The target is a Ni/Fe hydrogenase from Balneolaceae, possibly a single domain of it.

Target sequence: MEKFLLIGVGNSGRADDGLGWLFLDEIKKRYPGIFITEYRYQLQVEDAELISHYDSVLFIDATQEKIPGGCALRPCESSGSFFYSSHLQSPEAIVYLSEELYGRTPVACTLHICGYEWELGEKPEKTALENLERALQLFHDTFFENAGPAIYKQKTEPVTL

Starting nanobody, numbered sequentially along the chain: QVQLVESGGGLVQAGGSLRLSCAASGSIGNIVVMGWYRQAPGKQRELVATIDILRSTNYADSVKGRFTISRDNAKNTVYLQMNSLKPEDTAVYYCRHRVAEYGRTTNYWGQGTQVTVSS

Every structure and outcome here is computed, so the rankings reflect predicted interfaces and not measured affinities.

Round 1 makes the mutation R96Y in the binder's CDR3, where arginine forms a salt bridge with target E145. The variant ranks higher and becomes the template, the design on which new mutations are made and judged. Y96 hydrogen-bonds to target N146. Binder R98 already pairs with E145, so a second positive charge may be worth less than a bond to the neighboring residue.

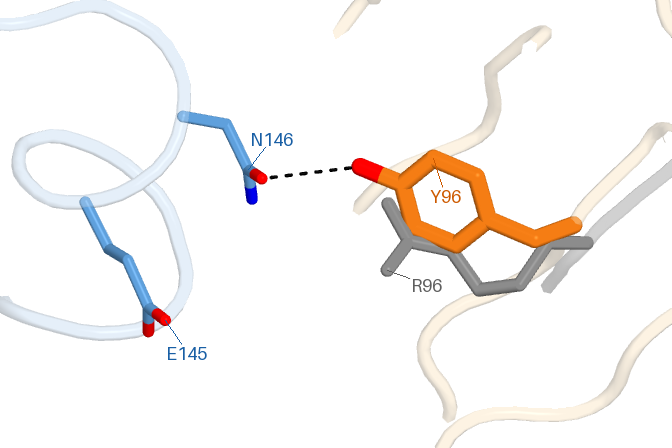
R96Y beside target E145 and N146, with the old side chain gray, the new one orange and target residues blue. Here and below, any dashes link polar atoms that lie close in one sampled model; a bond that most other predictions lack is treated as absent in the text.

Round 2 tries D52N in CDR2. The aspartate rests against target F143 and hydrogen-bonds to Y152. The ranking is essentially unchanged, and the template stays. Asparagine keeps the F143 contact without the hydrogen bond, suggesting that neither the bond nor the charge matters much.

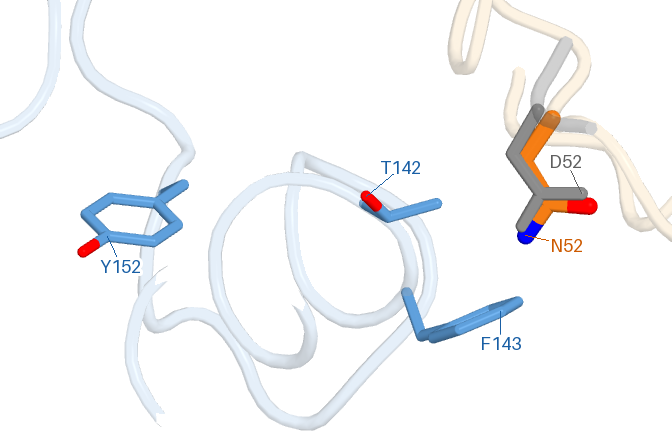
D52N with target T142, F143 and Y152.

Round 3 combines N30Q, L54I and R98G. In CDR1, N30 hydrogen-bonds to the backbone of target L73. In CDR2, L54 fills a largely hydrophobic patch formed by target F4, S56, V107, A108, C109 and F143. Binder R98 bonds to the target's D141 backbone and pairs with E145. The calculation strongly disfavors the combination, and no reliable pose emerges. Glycine cannot make a salt bridge, which is a plausible cause, though any of the three mutations could contribute.

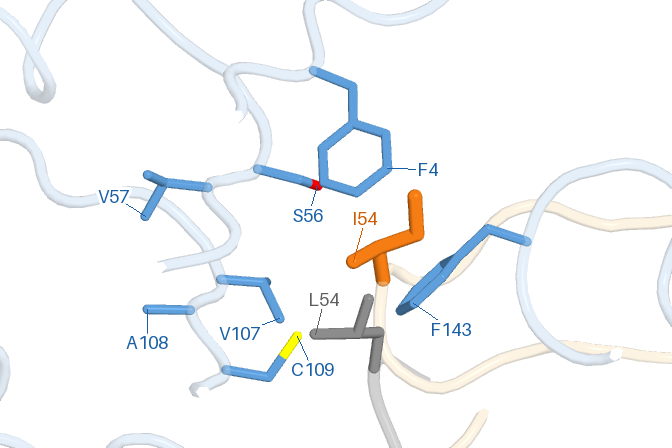
L54I among target F4, V107, C109 and F143.

Round 4 introduces V32I and V33T in CDR1. Both valines touch target T142, and V32 also reaches L73. This pair ranks lower, again without a trustworthy pose. Extra bulk at 32 or added polarity at 33 may disturb a close nonpolar fit.

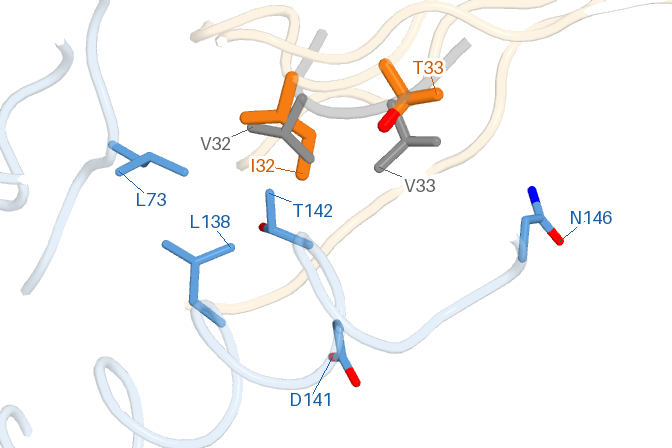
V32I and V33T near target L73 and T142.

Round 5 tests S56F, replacing a CDR2 serine that hydrogen-bonds to target E2. The modelled interface neither improves nor deteriorates, so the serine remains. The ring lies against target E2, F4, S56, F143 and Y152, and this packing perhaps only compensates for the lost bond.

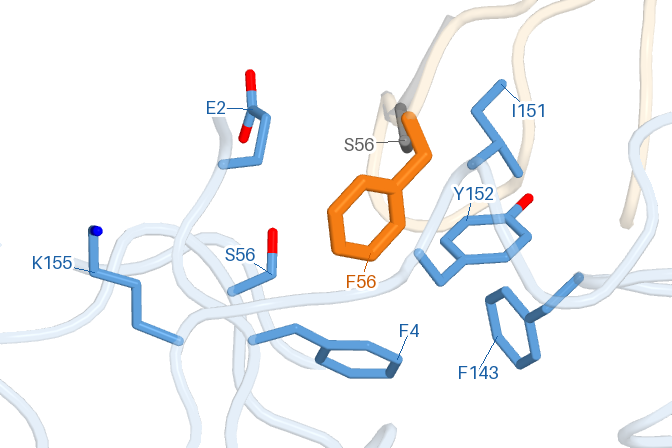
S56F with target E2, F4, F143 and Y152.

Round 6 brings together S56R, R98K and Y102F. Binder S56 bonds to target E2, R98 engages D141 and E145, and Y102 in CDR3 leans on target P68. The variant ranks far higher and is the new template. R56 stretches across target E2, F4 and S56 and bonds to the F143 backbone. K98 keeps the E145 salt bridge and F102 stays on P68, while binder I53 leaves target L73. Arginine's long, polar-tipped side chain may suit this mixed surface, but the credit belongs to the set.

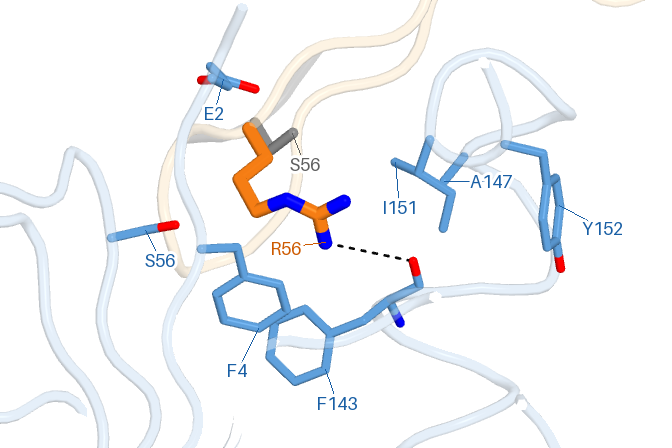
S56R with target E2, F4, S56 and F143.

Round 7 pairs L54M with T105N. The leucine occupies the hydrophobic patch, and the CDR3 threonine hydrogen-bonds to target D141. Together they are expected to hurt considerably. Methionine reaches target V57 and L58, whereas N105 only grazes L138 and D141. Despite some new contacts, binder V33, T50 and D52 lose their hold on target T142, N146 and F143, respectively. The longer methionine may unseat the binder, and the missing D141 bond may add to the cost.

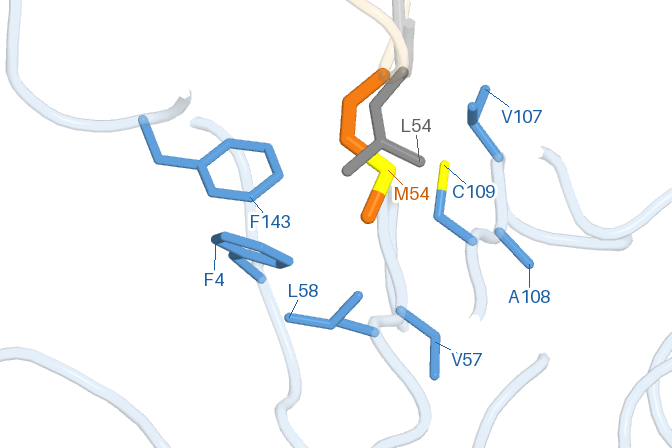
L54M among target F4, V57, L58 and F143.

Round 8 combines L54M with V32I, changing the residues on the hydrophobic patch and on target T142. The modelled interface deteriorates sharply. I32 still touches T142, M54 extends to target V57, and binder R56 gains a salt bridge with E2. However, binder V33 and T50 again lose their contacts. That recurring pattern points to methionine, although it is never tested alone.

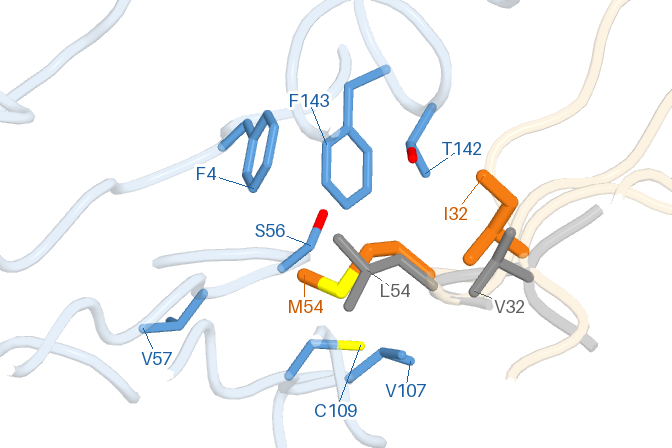
L54M and V32I with target F4, V57, T142 and F143.

Round 9 makes L54V by itself, shortening the side chain in the same patch. The calculation shows no real preference, and leucine is retained. Valine touches the same target residues, and the backbone of binder T57 gains a hydrogen bond to target E2. The patch appears to tolerate a smaller branched side chain.

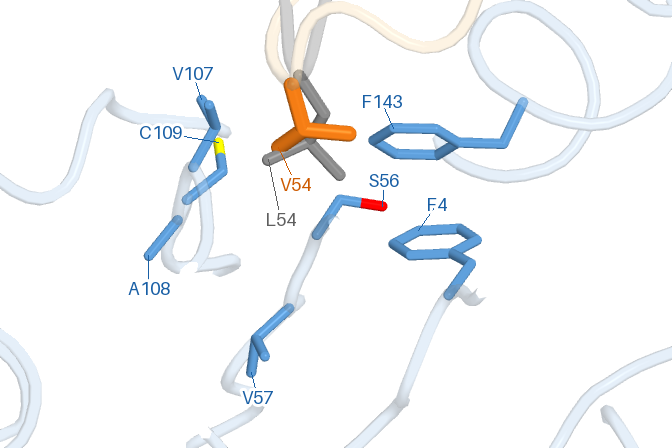
L54V among target F4, V107, C109 and F143.

Round 10 tries N58K and G103N. In CDR2, N58 bonds to the backbone of target N146 and touches A147, while G103 in CDR3 skims target P68, G69, C71 and R134. The variant ranks level with the template and is set aside. In a shifted pose, K58 barely reaches N146, but residue 103 now meets target G69 and R134 and forms a backbone hydrogen bond with C71. Gains and losses may cancel.

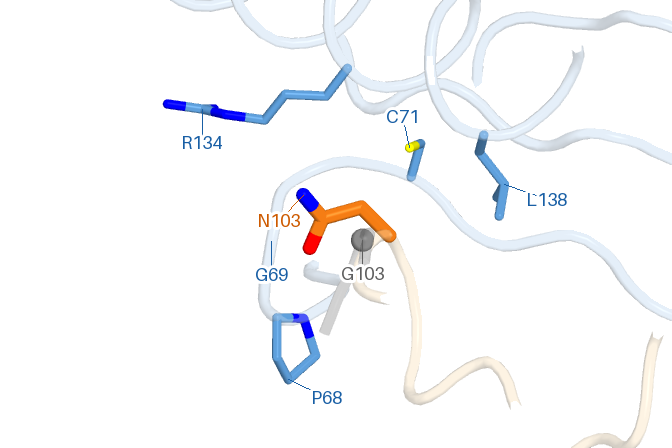
G103N near target G69, C71 and R134, with the old binder laid onto the new pose.

Round 11 introduces T50L and N58F in CDR2. T50 touches target N146, and N58 contacts N146 and A147. The modelled interface improves, and both mutations enter the template. L50 covers target N146 and A147, F58 lies on A147 and I151, and binder Y96 now also packs against N146. Larger nonpolar side chains probably bury this loop and the adjoining helix more effectively.

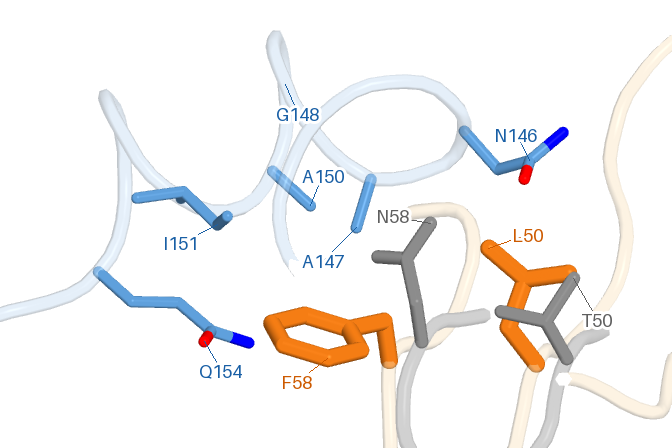
T50L and N58F with target N146, A147 and I151.

Round 12 tests V32E with K98H. The valine sits on target T142, and the lysine ties together target D141, E145 and N146. The variant ranks far lower, with no dependable pose. Glutamate would bring negative charge near the target's acidic D141, while histidine, shorter than lysine and mostly neutral, would be a poor partner for E145.

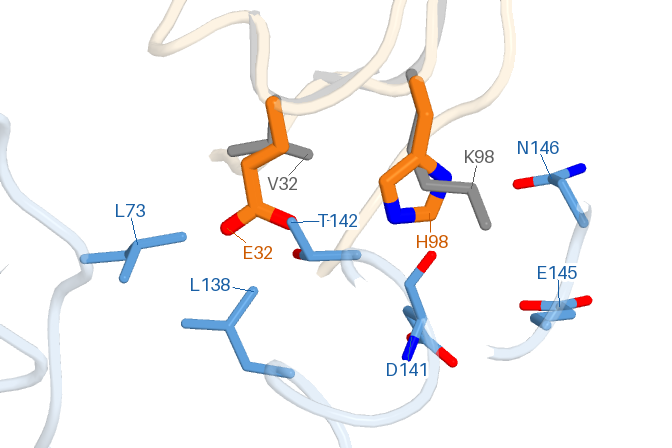
V32E and K98H near target D141, T142 and E145, with the variant laid onto the earlier design's pose.

Round 13 applies K98R and F102Y, restoring the starting residues where lysine engages target D141, E145 and N146 and phenylalanine meets P68. The calculation disfavors this by a wide margin. Y102 still touches P68, but R98 bonds to the target's D141 and A147 backbones and forms no salt bridge. The pose shifts, pulling binder L50 off A147 and F58 off A147 and I151. Arginine paired with E145 in earlier designs, so its poor fit may depend on the changed surroundings.

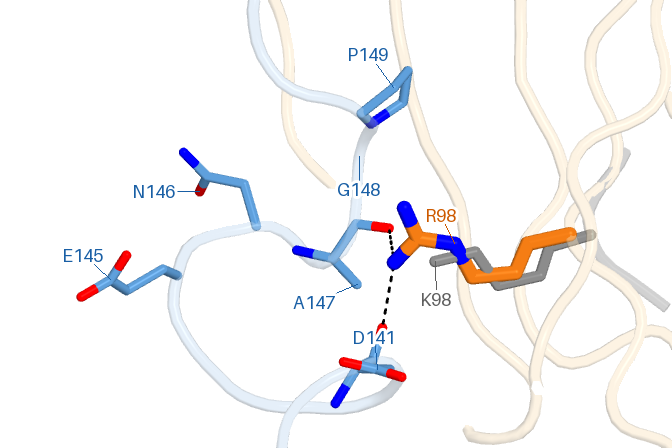
K98R with target D141, E145, N146 and A147.

Round 14 takes the same two mutations and adds R56F, at the arginine lying across target E2, F4 and S56. This set also ranks far lower. F56 preserves those contacts and Y102 stays on P68, but R98 bonds only to the D141 backbone. As the pose moves, binder F58 loses target I151 and Y96 loses its bond to N146. The shared pair could account for the decline without R56F.

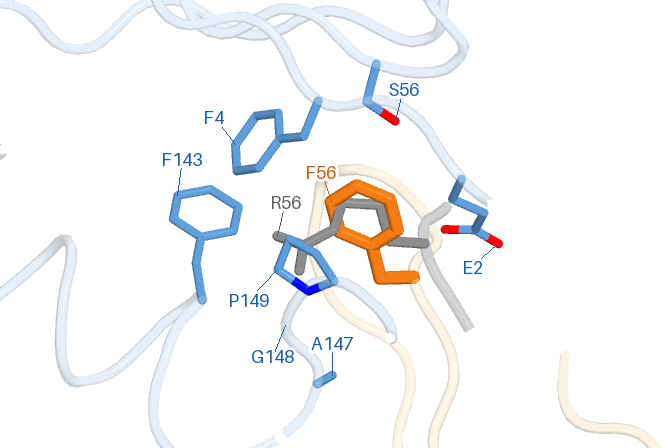
R56F with target E2, F4 and S56.

Round 15 combines V32I, R56F and K98R, whose template residues contact target T142, the surface around F4, and the D141 to N146 stretch, respectively. The mutations are expected to hurt badly. No credible pose results, so contacts cannot explain the loss, though V32I and K98R have each appeared in other disfavored variants.

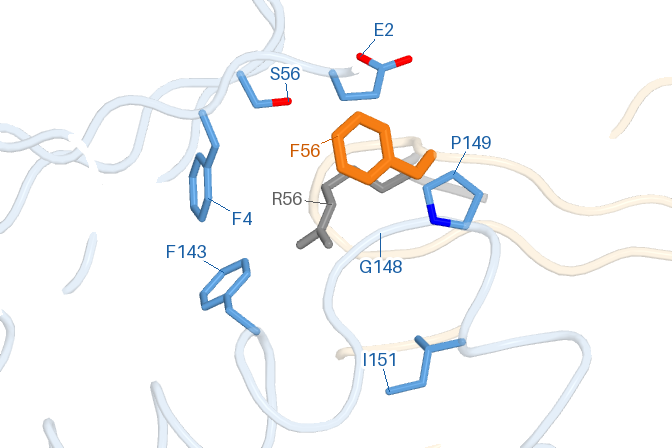
R56F near target E2, F4 and F143.

Round 16 joins D52N, at the aspartate touching target F143, to K98R and F102Y, at the residues engaging E145 and P68. The variant ranks lower, so the template stands. In a shifted pose, N52 bonds to the target's T142 backbone and touches F143 and L161, and Y102 remains on P68. R98 again misses E145, and binder L50 leaves N146 and A147. The new contacts apparently do not repay these losses.

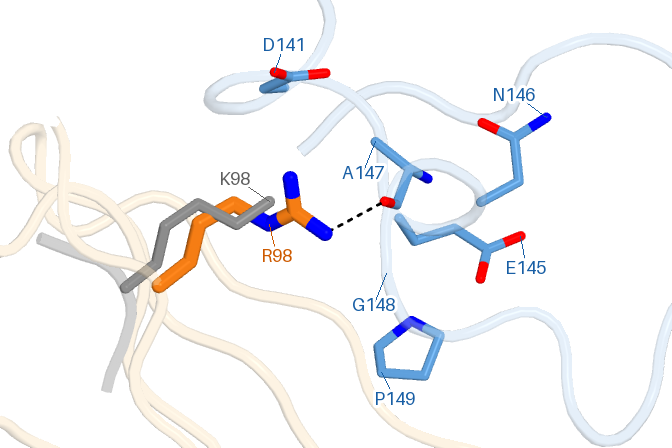
K98R with target D141, E145 and A147.

The best design is the round 11 template, carrying T50L, S56R, N58F, R96Y, R98K and Y102F. It ranks far above the start, and its interface is predicted with confidence.

Final sequence: QVQLVESGGGLVQAGGSLRLSCAASGSIGNIVVMGWYRQAPGKQRELVALIDILRRTFYADSVKGRFTISRDNAKNTVYLQMNSLKPEDTAVYYCYHKVAEFGRTTNYWGQGTQVTVSS

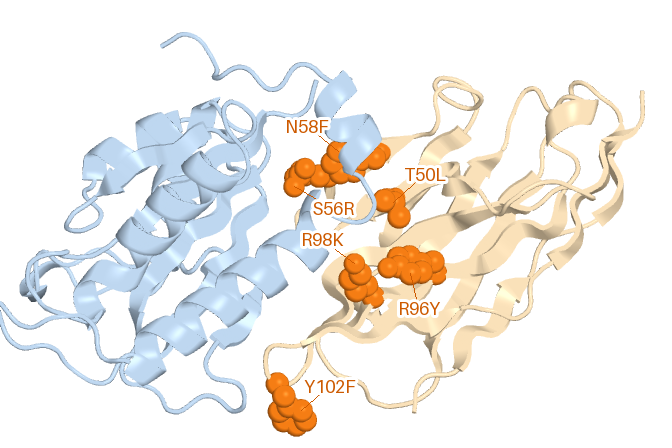
The final complex, with the target pale blue, the binder pale orange and side chains that differ from the start as orange spheres.

Against this target, the predictions favor a compact, branched hydrophobic residue at binder position 54, leucine or valine, in the patch around target F4, V107, C109 and F143. They favor leucine at 50 together with phenylalanine at 58 over target N146, A147 and I151, and tyrosine at 96 bonding to N146. Lysine at 98, paired with target E145, is preferred in combination with arginine at 56 near F4 and phenylalanine at 102 on P68. The best design also keeps valines at 32 and 33 on target T142, and hydrogen bonds from N30 to target L73 and from T105 to target D141. Position 52 tolerates aspartate or asparagine.

The predictions argue against methionine at 54, larger or charged residues at 32, and replacing lysine at 98, although each was tested only alongside other mutations. Added contacts alone are not enough: the calculation prefers those that leave the E145 salt bridge and the surrounding packing intact.